# An antibody Fv at an acidic surface of a Herbidospora metallopeptidase

A surface that mixes carboxylates with aromatic rings poses a problem for any binder: its charged groups must give up water and find new partners, while its rings must be closely covered. The target here, a neutral zinc metallopeptidase from Herbidospora (possibly a single domain of it), presented such a surface to an antibody Fv. All structures and changes in binding described here were predicted, not measured.

Target: MRSCPEYSTTIEDFLTAQNYLREGAECLDATWTSFFKKAKLPFRKPGMEFISKPTKTRACGNMDGFWGGAYCQDTQGLVVLVDGWMLEYEGTPFLFYVLAHEYGHHVQQRSGIIKAHYKLMPKSTKAAYKWHARLELQADCLSGAFLRSIWASTGRDSHDWQQLLTYIKEDMGDPTHGGGKSRAAWTDRGFKAGSPSVCNTYKAPASQVA

Starting Fv: VH: EVQLVESGGGLIQPGGSLRLSCVVSGFTLSVHAMSWIRQAPGKGLEWVSVIRPNGKTKYADSVKGRFTISRDSSQNTLYLQMNSLRAEDTAVYYCARRHRRTFAWGQGTLVTVSS VL: DIQMTQSPSPLSASVGDRVTITCQASQDISYYLNWYQQKPGKAPKLLIHDASSLEAGVPSRFSGSGSGTDFTFTISSLQPEDIATYYCQQLGTYPYTFGGGTKVEIK

Modelled complex:
Amino acid sequence: MRSCPEYSTTIEDFLTAQNYLREGAECLDATWTSFFKKAKLPFRKPGMEFISKPTKTRACGNMDGFWGGAYCQDTQGLVVLVDGWMLEYEGTPFLFYVLAHEYGHHVQQRSGIIKAHYKLMPKSTKAAYKWHARLELQADCLSGAFLRSIWASTGRDSHDWQQLLTYIKEDMGDPTHGGGKSRAAWTDRGFKAGSPSVCNTYKAPASQVA
Amino acid sequence: EVQLVESGGGLIQPGGSLRLSCVVSGFTLSVHAMSWIRQAPGKGLEWVSVIRPNGKTKYADSVKGRFTISRDSSQNTLYLQMNSLRAEDTAVYYCARRHRRTFAWGQGTLVTVSS
Amino acid sequence: DIQMTQSPSPLSASVGDRVTITCQASQDISYYLNWYQQKPGKAPKLLIHDASSLEAGVPSRFSGSGSGTDFTFTISSLQPEDIATYYCQQLGTYPYTFGGGTKVEIK
């Protein structure tokens, strides 16, 4: 496994954040390439773009209404927007969590999960939102599993992990991604297991994906 | 349920000092960016200061060197220490929690600086 | 600092009128702009975030548009309960500056 970047308190601008995220992306690429090789599945790393304000992107086109990260299945690329509110969380693992979450969608894409997700999507708007939350919570669980694999190498401890979960619980919930409690719980589940094997949000009770 | 309650406002003479408090509930103070925003009577809104999750602070130029933002996470309380007060500091002071690109606001506390 | 120029200030209109308020930023702020409604004695209430995204529970007669430096807030049919002062705020960079406000009154 490639050594992942140590978390730095000097991530105060876009350039330093971009460099940090590029190094994190190399860790994500190495980890998931190895996982897919062991599973005997083909894998191609995603395209990646880091932007400082909404702009036209190669992977996702125009990013109007964008708030953090996006994954675009038609290009198999991800975009992370690092703007003023994202930089508020300098000194925390939040930026790495955002990247790992979007990378989780690429894992879902490469494993055939996104194709199955849309094939089985309910027709009603309300049921479709609840169904979509299962995809997003699985990406959270996958991000947790990855973060476990690198946590010690970043110099972080269990207090740092609880801080991240607290932020996710309190601020990251919405109708299409699941409630903040669910997001934190699935992220923690992946982290504690250190494995994607616990991330089947499609078989979880509705109360766990609400 | 997120609540932010400001207190500590009052009447003070120019050159005086005052400390505002904002007691929060329904969230963990230290994991959010917290701001003070003020509004002079009959005037518009002015951002004053922020304390970020990593503890770093920023100030509007109009208050730099006179105001200090701080927090006590064990008491879930945000503070604004205001020194060398001037008449133009007269305002309702709001405490606000950042939620991505939006804010949750308290009700405000009035500070009046007058001789 | 990014200056936010808001107009008109004030505005008088009749119930049922279409009301338009503009906000101009001194620098490109993309769509990082919020609109607030404030009634006397109350804290500001967020109506629109990210220039055009309506907050939950806000009536559909409220809308916002624009990007870059020029932004517009619209009430499609003014109601008596919409009498308030409206503010824009940029969230592109500190300090998160506000427009001067527009007081909307019934004529």
């Amino acid at each position: 496994m490639r050594s992942c970047p140590e978390y730095s308190t000097t991530i105060e601008d876009f350039l330093t954040a971009q460099n940090y995220l590029r190094e994190g992306a190399e860790c994500l690429d190495a980890t998931w390439t190895s996982f897919f090789k062991k599973a005997k599945l083909p894998f191609r790393k995603p395209g990646m773009e880091f932007i400082s304000k909404p702009t036209k992107t190669r992977a996702c086109g125009n990013m109007d209404g964008f708030w953090g990260g996006a994954y675009c299945q038609d290009t198999q690329g991800l975009v992370v927007l690092v703007d003023g509110w994202m930089l508020e969380y300098e000194g925390t693992p939040f930026l790495f969590y955002v990247l790992a979450h979007e990378y989780g969608h690429h894992v879902q894409q490469r494993s055939g999960i996104i194709k199955a997700h849309y094939k089985l999507m309910p027709k009603s708007t309300k049921a479709a939102y609840k169904w979509h939350a299962r995809l997003e919570l699985q990406a959270d669980c996958l991000s947790g599993a990855f973060l476990r694999s690198i946590w010690a190498s970043t110099g972080r401890d269990s207090h740092d992990w609880q801080q991240l979960l607290t932020y996710i619980k309190e601020d990251m919930g919405d109708p299409t991604h699941g409630g903040g409690k669910s997001r934190a719980a699935w992220t923690d589940r992946g982290f504690k297991a250190g494995s994607p094997s616990v991330c089947n949000t499609y078989k979880a009770p509705a109360s766990q994906v609400a | 349920e997120v609540q932010l309650v400001e207190s500590g406002g009052g009447l003070i003479q120019p050159g005086g000092s005052l400390r505002l408090s904002c007691v929060v509930s329904g969230f963990t103070l230290s994991v959010h960016a917290m701001s003070w925003i003020r509004q002079a009577p009959g005037k518009g809104l002015e951002w004053v200061s922020v304390i970020r999750p990593n503890g770093k602070t920023k100030y509007a130029d109009s208050v730099k060197g006179r105001f200090t933002i701080s927090r006590d996470s064990s008491q879930n309380t945000l503070y604004l220490q205001m020194n060398s007060l001037r008449a133009e500091d007269t305002a309702v002071y709001y405490c606000a929690r950042r939620h991505r690109r939006t804010f949750a606001w308290g009700q405000g506390t009035l500070v009046t600086v007058s001789s | 600092d990014i200056q936010m120029t808001q107009s008109p200030s004030p505005l008088s209109a009749s119930v049922g009128d279409r009301v338009t308020i503009t906000c101009q930023a001194s620098q490109d702020i993309s769509y990082y702009l919020n609109w607030y409604q404030q009634k006397p004695g109350k804290a500001p209430k967020l109506l629109i975030h990210d220039a055009s995204s309506l907050e939950a529970g806000v009536p559909s007669r409220f809308s916002g548009s624009g990007s870059g430096t020029d932004f517009t807030f619209t009430i499609s049919s003014l109601q008596p309960e919409d009498i308030a002062t409206y503010y824009c705020q940029q969230l592109g960079t500190y300090p998160y500056t506000f427009g001067g406000g527009t007081k909307v009154e019934i004529k």

Residues are numbered sequentially along each chain, not by an antibody scheme. Each step was made on, and compared with, the best design so far, called the template.

## The heavy-chain loops

The first step combined heavy-chain N54H, R97Y, R100T and R101S. Asn54 had hydrogen-bonded to target Glu90, Arg97 and Arg101 had paired with target Asp171 and Asp83, and Arg100 had rested on target Trp67 and Trp85. The variant was predicted to be strongly affinity-lowering. It could not be placed reliably on the target; stripping so much positive charge from CDR-H3 was a plausible cause.

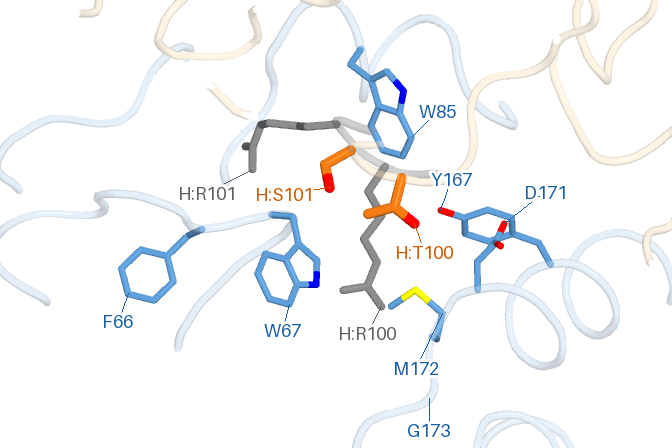
Heavy-chain R100T and R101S near target Trp67, Trp85 and Asp171, with old side chains gray, new ones orange and target residues blue. Here and below, any dashes link polar atoms that lie close in one sampled model; the text counts only contacts that most of the models share.

Next came heavy-chain F27V, V31I and R100K with light-chain Y31N. Phe27 had grazed target Glu170, Val31 had met target Gln163, Thr166 and Tyr167, Arg100 had bonded to the target's Asp171 backbone, and Tyr31 had covered target Pro54 and Asp64. Together, they impaired predicted binding. Lys100 kept the tryptophan contacts without the hydrogen bond, Ile31 lost Gln163, and Asn31 only brushed Pro54. Any of these losses might have contributed.

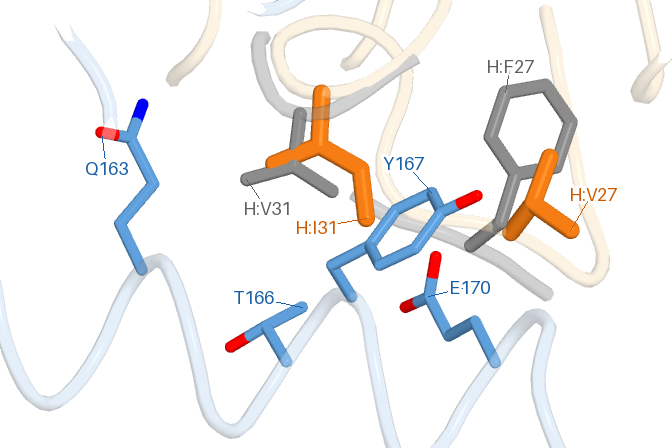
Heavy-chain V31I and F27V near target Gln163, Thr166, Tyr167 and Glu170.

Heavy-chain N54R replaced the asparagine bonded to the side chain and backbone of target Glu90. The variant was expected to bind less strongly than the template. Arg54 lay against target Thr92 and close to target Arg156, suggesting repulsion between like charges within an otherwise acidic site.

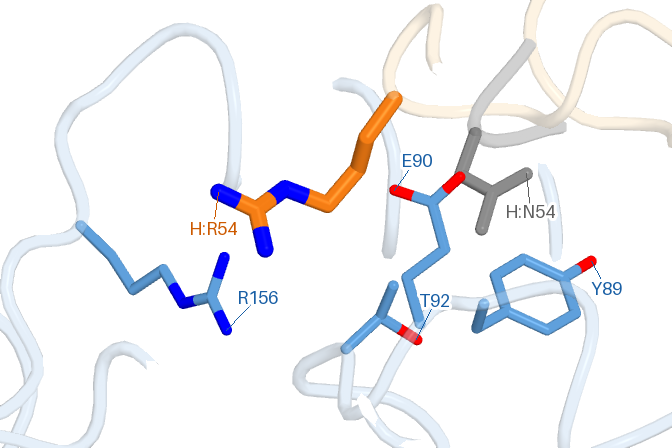
Heavy-chain N54R near target Glu90, Thr92 and Arg156.

Heavy-chain R98N exchanged an arginine that lay on target Trp85 and formed a salt bridge with target Glu88. Modeling suggested that the binder lost much affinity. Asn98 made no lasting contact, and the heavy-chain Arg97 bridge to target Asp171 also disappeared. Asparagine probably lacked the reach and charge to serve both ring and carboxylate.

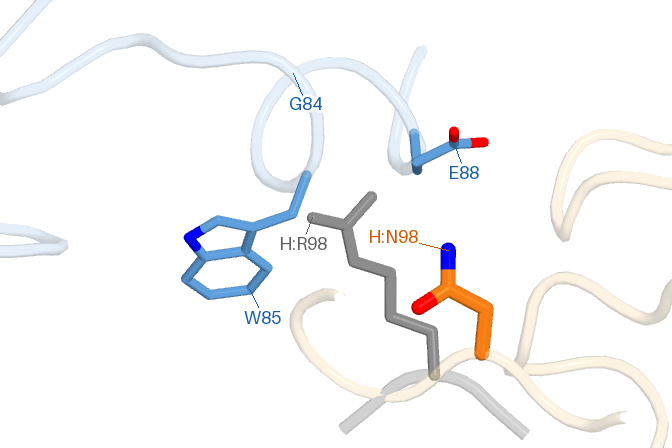
Heavy-chain R98N near target Trp85 and Glu88.

## The light-chain loops and their neighbors

Light-chain Y96R altered a tyrosine that only skimmed target Gly84 and Glu88. The replacement was predicted to be affinity-lowering. Arg96 formed a salt bridge with Glu88, but heavy-chain His32 lost target Tyr167, Glu170 and Asp171. The new pair apparently came at the price of a shifted fit.

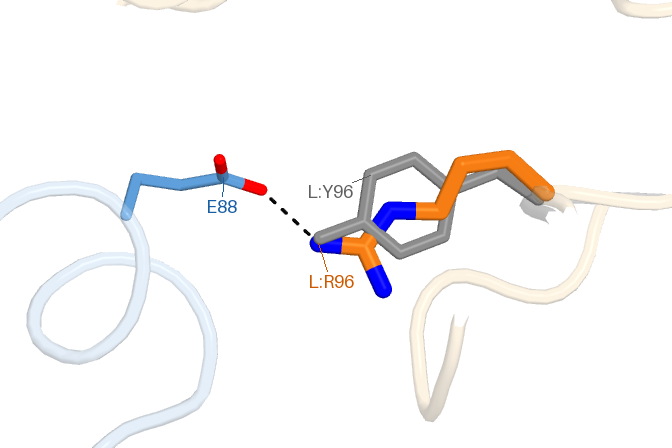
Light-chain Y96R near target Glu88, with the old binder laid onto the new pose.

The following step joined heavy-chain F27Y, N54Y and R101K with light-chain Y31T. The old residues had touched target Glu170, Glu90, Asp83 and Pro54, respectively. Introduced together, they had little effect on modeled binding. Tyr54 spread across target Glu90, Asp160 and Gln163, and Lys101 kept the Asp83 bridge, while Thr31 lost steady contact. Gains and losses may have canceled, and the template stood.

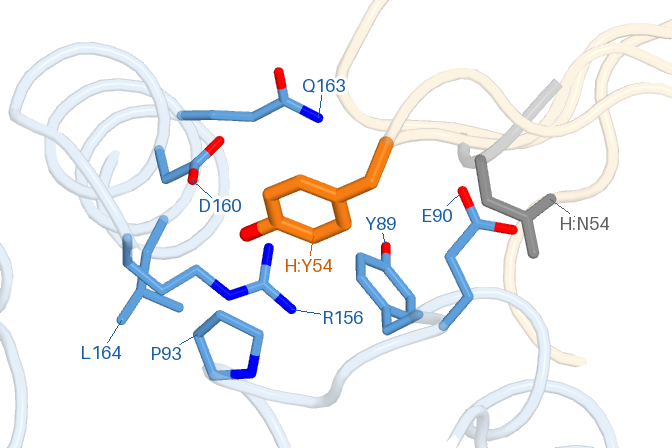
Heavy-chain N54Y near target Glu90, Asp160 and Gln163.

Light-chain D28E lengthened an aspartate paired with target Lys53. The variant was predicted to bind about as strongly as the template and was not kept. Glu28 had no steady partner, so the original salt bridge probably contributed little.

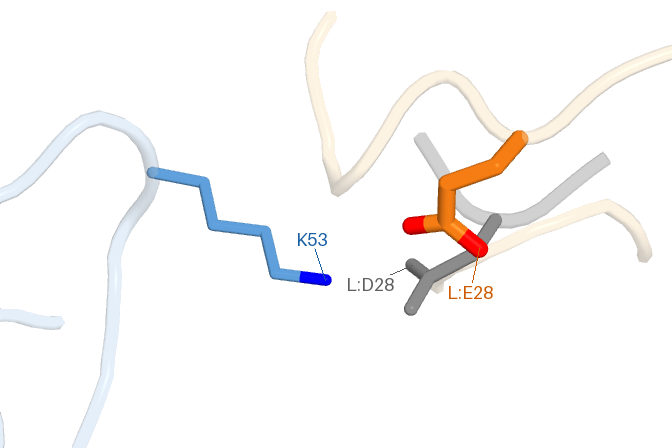
Light-chain D28E near target Lys53.

Heavy-chain P53V replaced a proline resting on target Tyr89. Modeling suggested that the binder retained its affinity, and the template was unchanged. Val53 additionally reached target Glu88 and Tyr167, but heavy-chain His32 lost its packing on target Tyr167 and Asp171, perhaps an even trade.

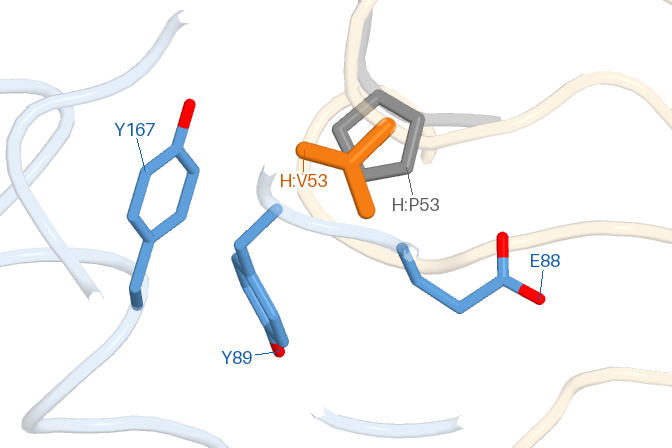
Heavy-chain P53V near target Glu88, Tyr89 and Tyr167.

## Around target Glu88 and Glu90

Light-chain Y94Q changed a tyrosine in marginal contact with target Glu88. The variant was predicted to be affinity-enhancing and became the template. Gln94 hydrogen-bonded to Glu88. Its flexible, neutral amide likely satisfied the carboxylate without displacing neighboring contacts.

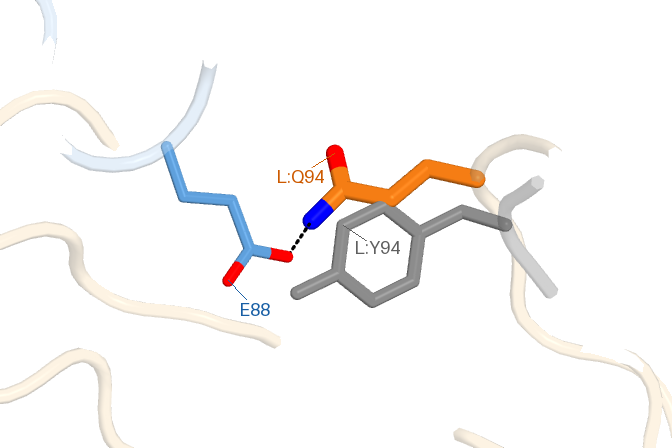
Light-chain Y94Q near target Glu88.

Heavy-chain N54G removed the side chain that hydrogen-bonded to target Glu90. Introduced into this template, it improved predicted binding and was carried forward. Gly54 made only faint contact with target Glu90 and Thr92, so contacts did not explain the gain. Glycine may have eased the CDR-H2 turn; smallness alone was a doubtful explanation, since tyrosine had been tolerated in combination.

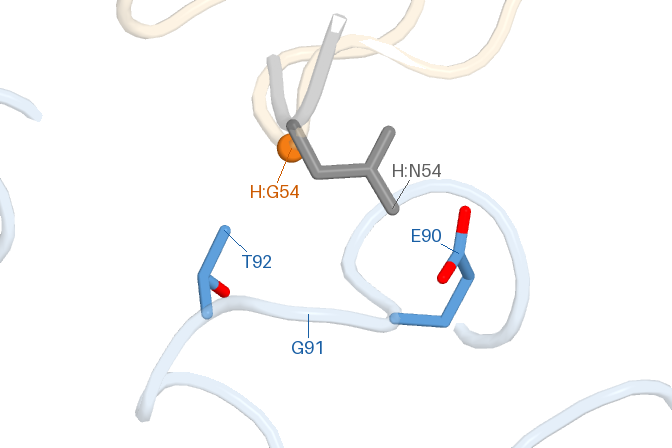
Heavy-chain N54G near target Glu90, Gly91 and Thr92.

Heavy-chain P53I returned to the proline on target Tyr89. The variant was expected to bind far less strongly than the template. Ile53 met target Tyr89 and Tyr167, while heavy-chain His32 lost Tyr167 and heavy-chain Arg101 lost its bond to the target's Phe66 backbone. Isoleucine may have overfilled a space that accepted valine, although valine had been tried on an earlier template.

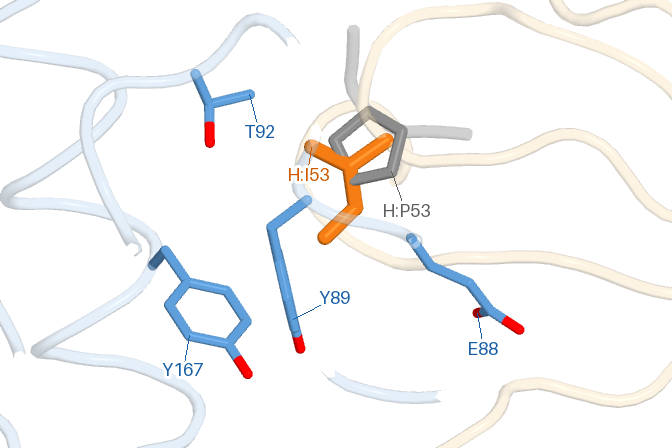
Heavy-chain P53I near target Tyr89 and Tyr167.

Heavy-chain R52Y replaced an arginine that lay along target Glu88 and paired with target Glu90. Modeling suggested that the binder lost affinity. Tyr52 kept the packing on Glu88 but not the salt bridge, the likely source of the loss.

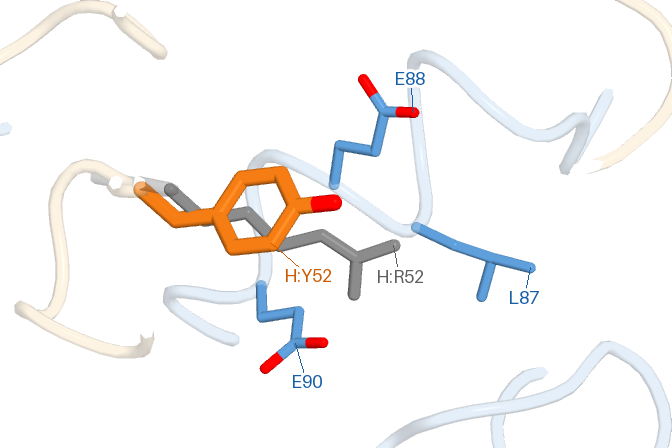
Heavy-chain R52Y near target Glu88 and Glu90.

## Across both chains

Heavy-chain H32Y, A33S and R101D were then combined with light-chain G92D. His32 had contacted target Tyr167, Glu170 and Asp171, and Arg101 had bonded to target Asp83 and the Phe66 backbone. Ala33 and Gly92 had merely grazed target Glu88 and Gly84. The set was predicted to be affinity-enhancing and became the template.

Tyr32 held Tyr167 and Glu170, Ser33 hydrogen-bonded to Glu88, and Asp101 rested on target Trp67. Asp92 took over the salt bridge to target Lys53 from light-chain Asp28. The new polar pairs may have outweighed the lost Asp83 bridge, but no single replacement could be credited.

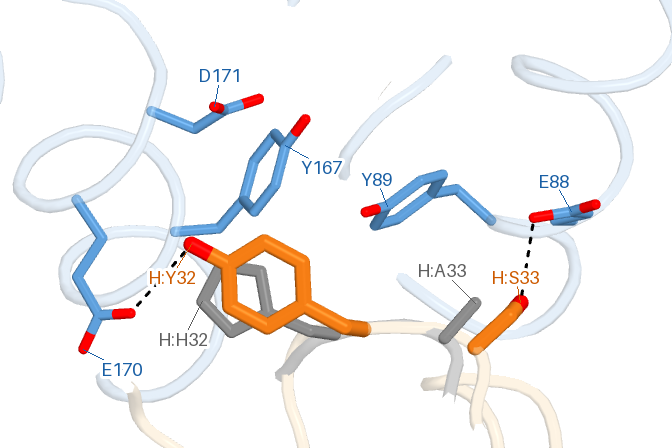
Heavy-chain H32Y and A33S near target Glu88, Tyr167 and Glu170.

Heavy-chain R52W again replaced the arginine spanning target Glu88 and Glu90. In this template, it severely impaired predicted binding. Trp52 touched only Glu88, and nearby heavy-chain backbone bonds to target Tyr89 and Gln163 vanished. As with tyrosine, the charge was gone, and the larger ring probably also pushed the loops out of register.

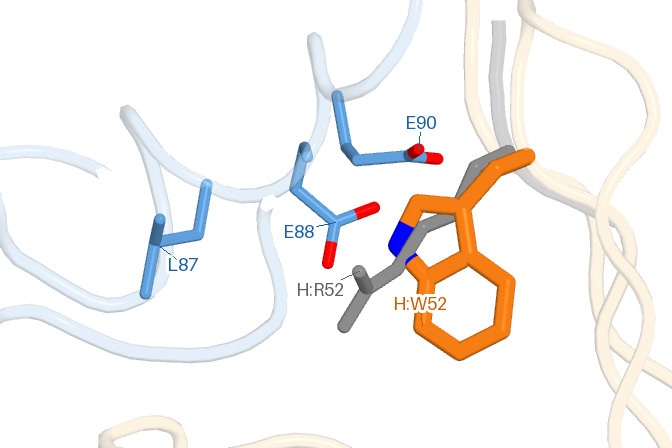
Heavy-chain R52W near target Glu88 and Glu90.

Heavy-chain K56H was combined with light-chain S30F, Y31F and D92N. Lys56 had lain against target Glu90, Ser30 and Asp92 had engaged target Lys53, and Tyr31 had contacted target Pro54, Asp64 and the Gly65 backbone. The variant was predicted to bind less strongly than the template. His56 bonded to target Thr10 and Glu90, and Phe30 covered Lys53 and Pro54. However, Phe31 kept only Pro54, and Asn92 surrendered Lys53 to light-chain Asp28. The missing hydroxyl and charge were possible causes, though neither was isolated.

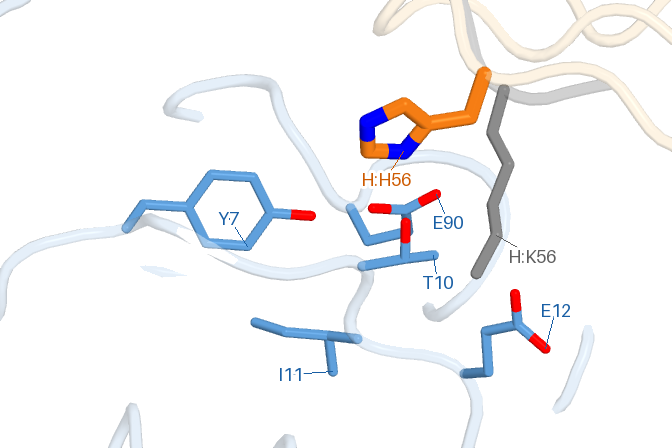
Heavy-chain K56H near target Thr10 and Glu90.

## What the site asks of a binder

The best design carried heavy-chain H32Y, A33S, N54G and R101D with light-chain G92D and Y94Q. Its interface was modeled with confidence, and it was predicted to bind far better than the starting Fv.

Final Fv: VH: EVQLVESGGGLIQPGGSLRLSCVVSGFTLSVYSMSWIRQAPGKGLEWVSVIRPGGKTKYADSVKGRFTISRDSSQNTLYLQMNSLRAEDTAVYYCARRHRDTFAWGQGTLVTVSS VL: DIQMTQSPSPLSASVGDRVTITCQASQDISYYLNWYQQKPGKAPKLLIHDASSLEAGVPSRFSGSGSGTDFTFTISSLQPEDIATYYCQQLDTQPYTFGGGTKVEIK

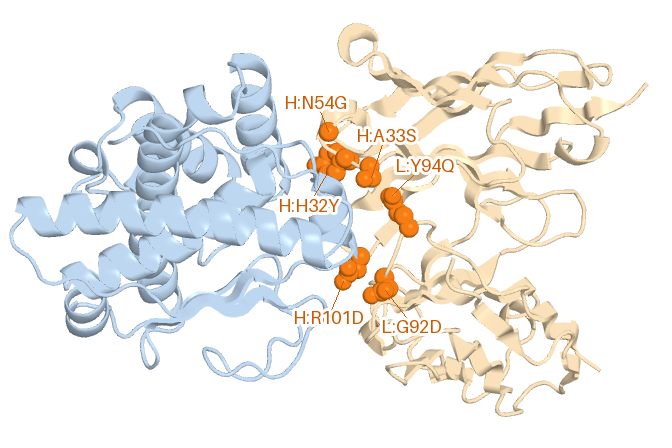
The final complex, with the target pale blue, the binder pale orange and side chains that differ from the start as orange spheres.

The predictions favored arginine at heavy-chain 52, paired with target Glu90, and at heavy-chain 98, spanning target Trp85 and Glu88. Around Glu88 they favored neutral hydrogen-bond donors, most clearly light-chain Gln94. They also preferred glycine at heavy-chain 54 and a compact residue at heavy-chain 53, against target Tyr89.

Support was less direct for heavy-chain Tyr32, Ser33 and Arg100 and light-chain Tyr31 and Asp92, which were varied only in groups. Heavy-chain Tyr32 served target Tyr167 and Glu170, Arg100 served the target's tryptophans and Asp171, and light-chain Asp92 served target Lys53.

The predictions disfavored aromatic rings at heavy-chain 52, isoleucine at 53, a short neutral side chain at 98, and new arginines at heavy-chain 54 or light-chain 96. Despite the site's acidity, they rewarded well-placed partners rather than added positive charge.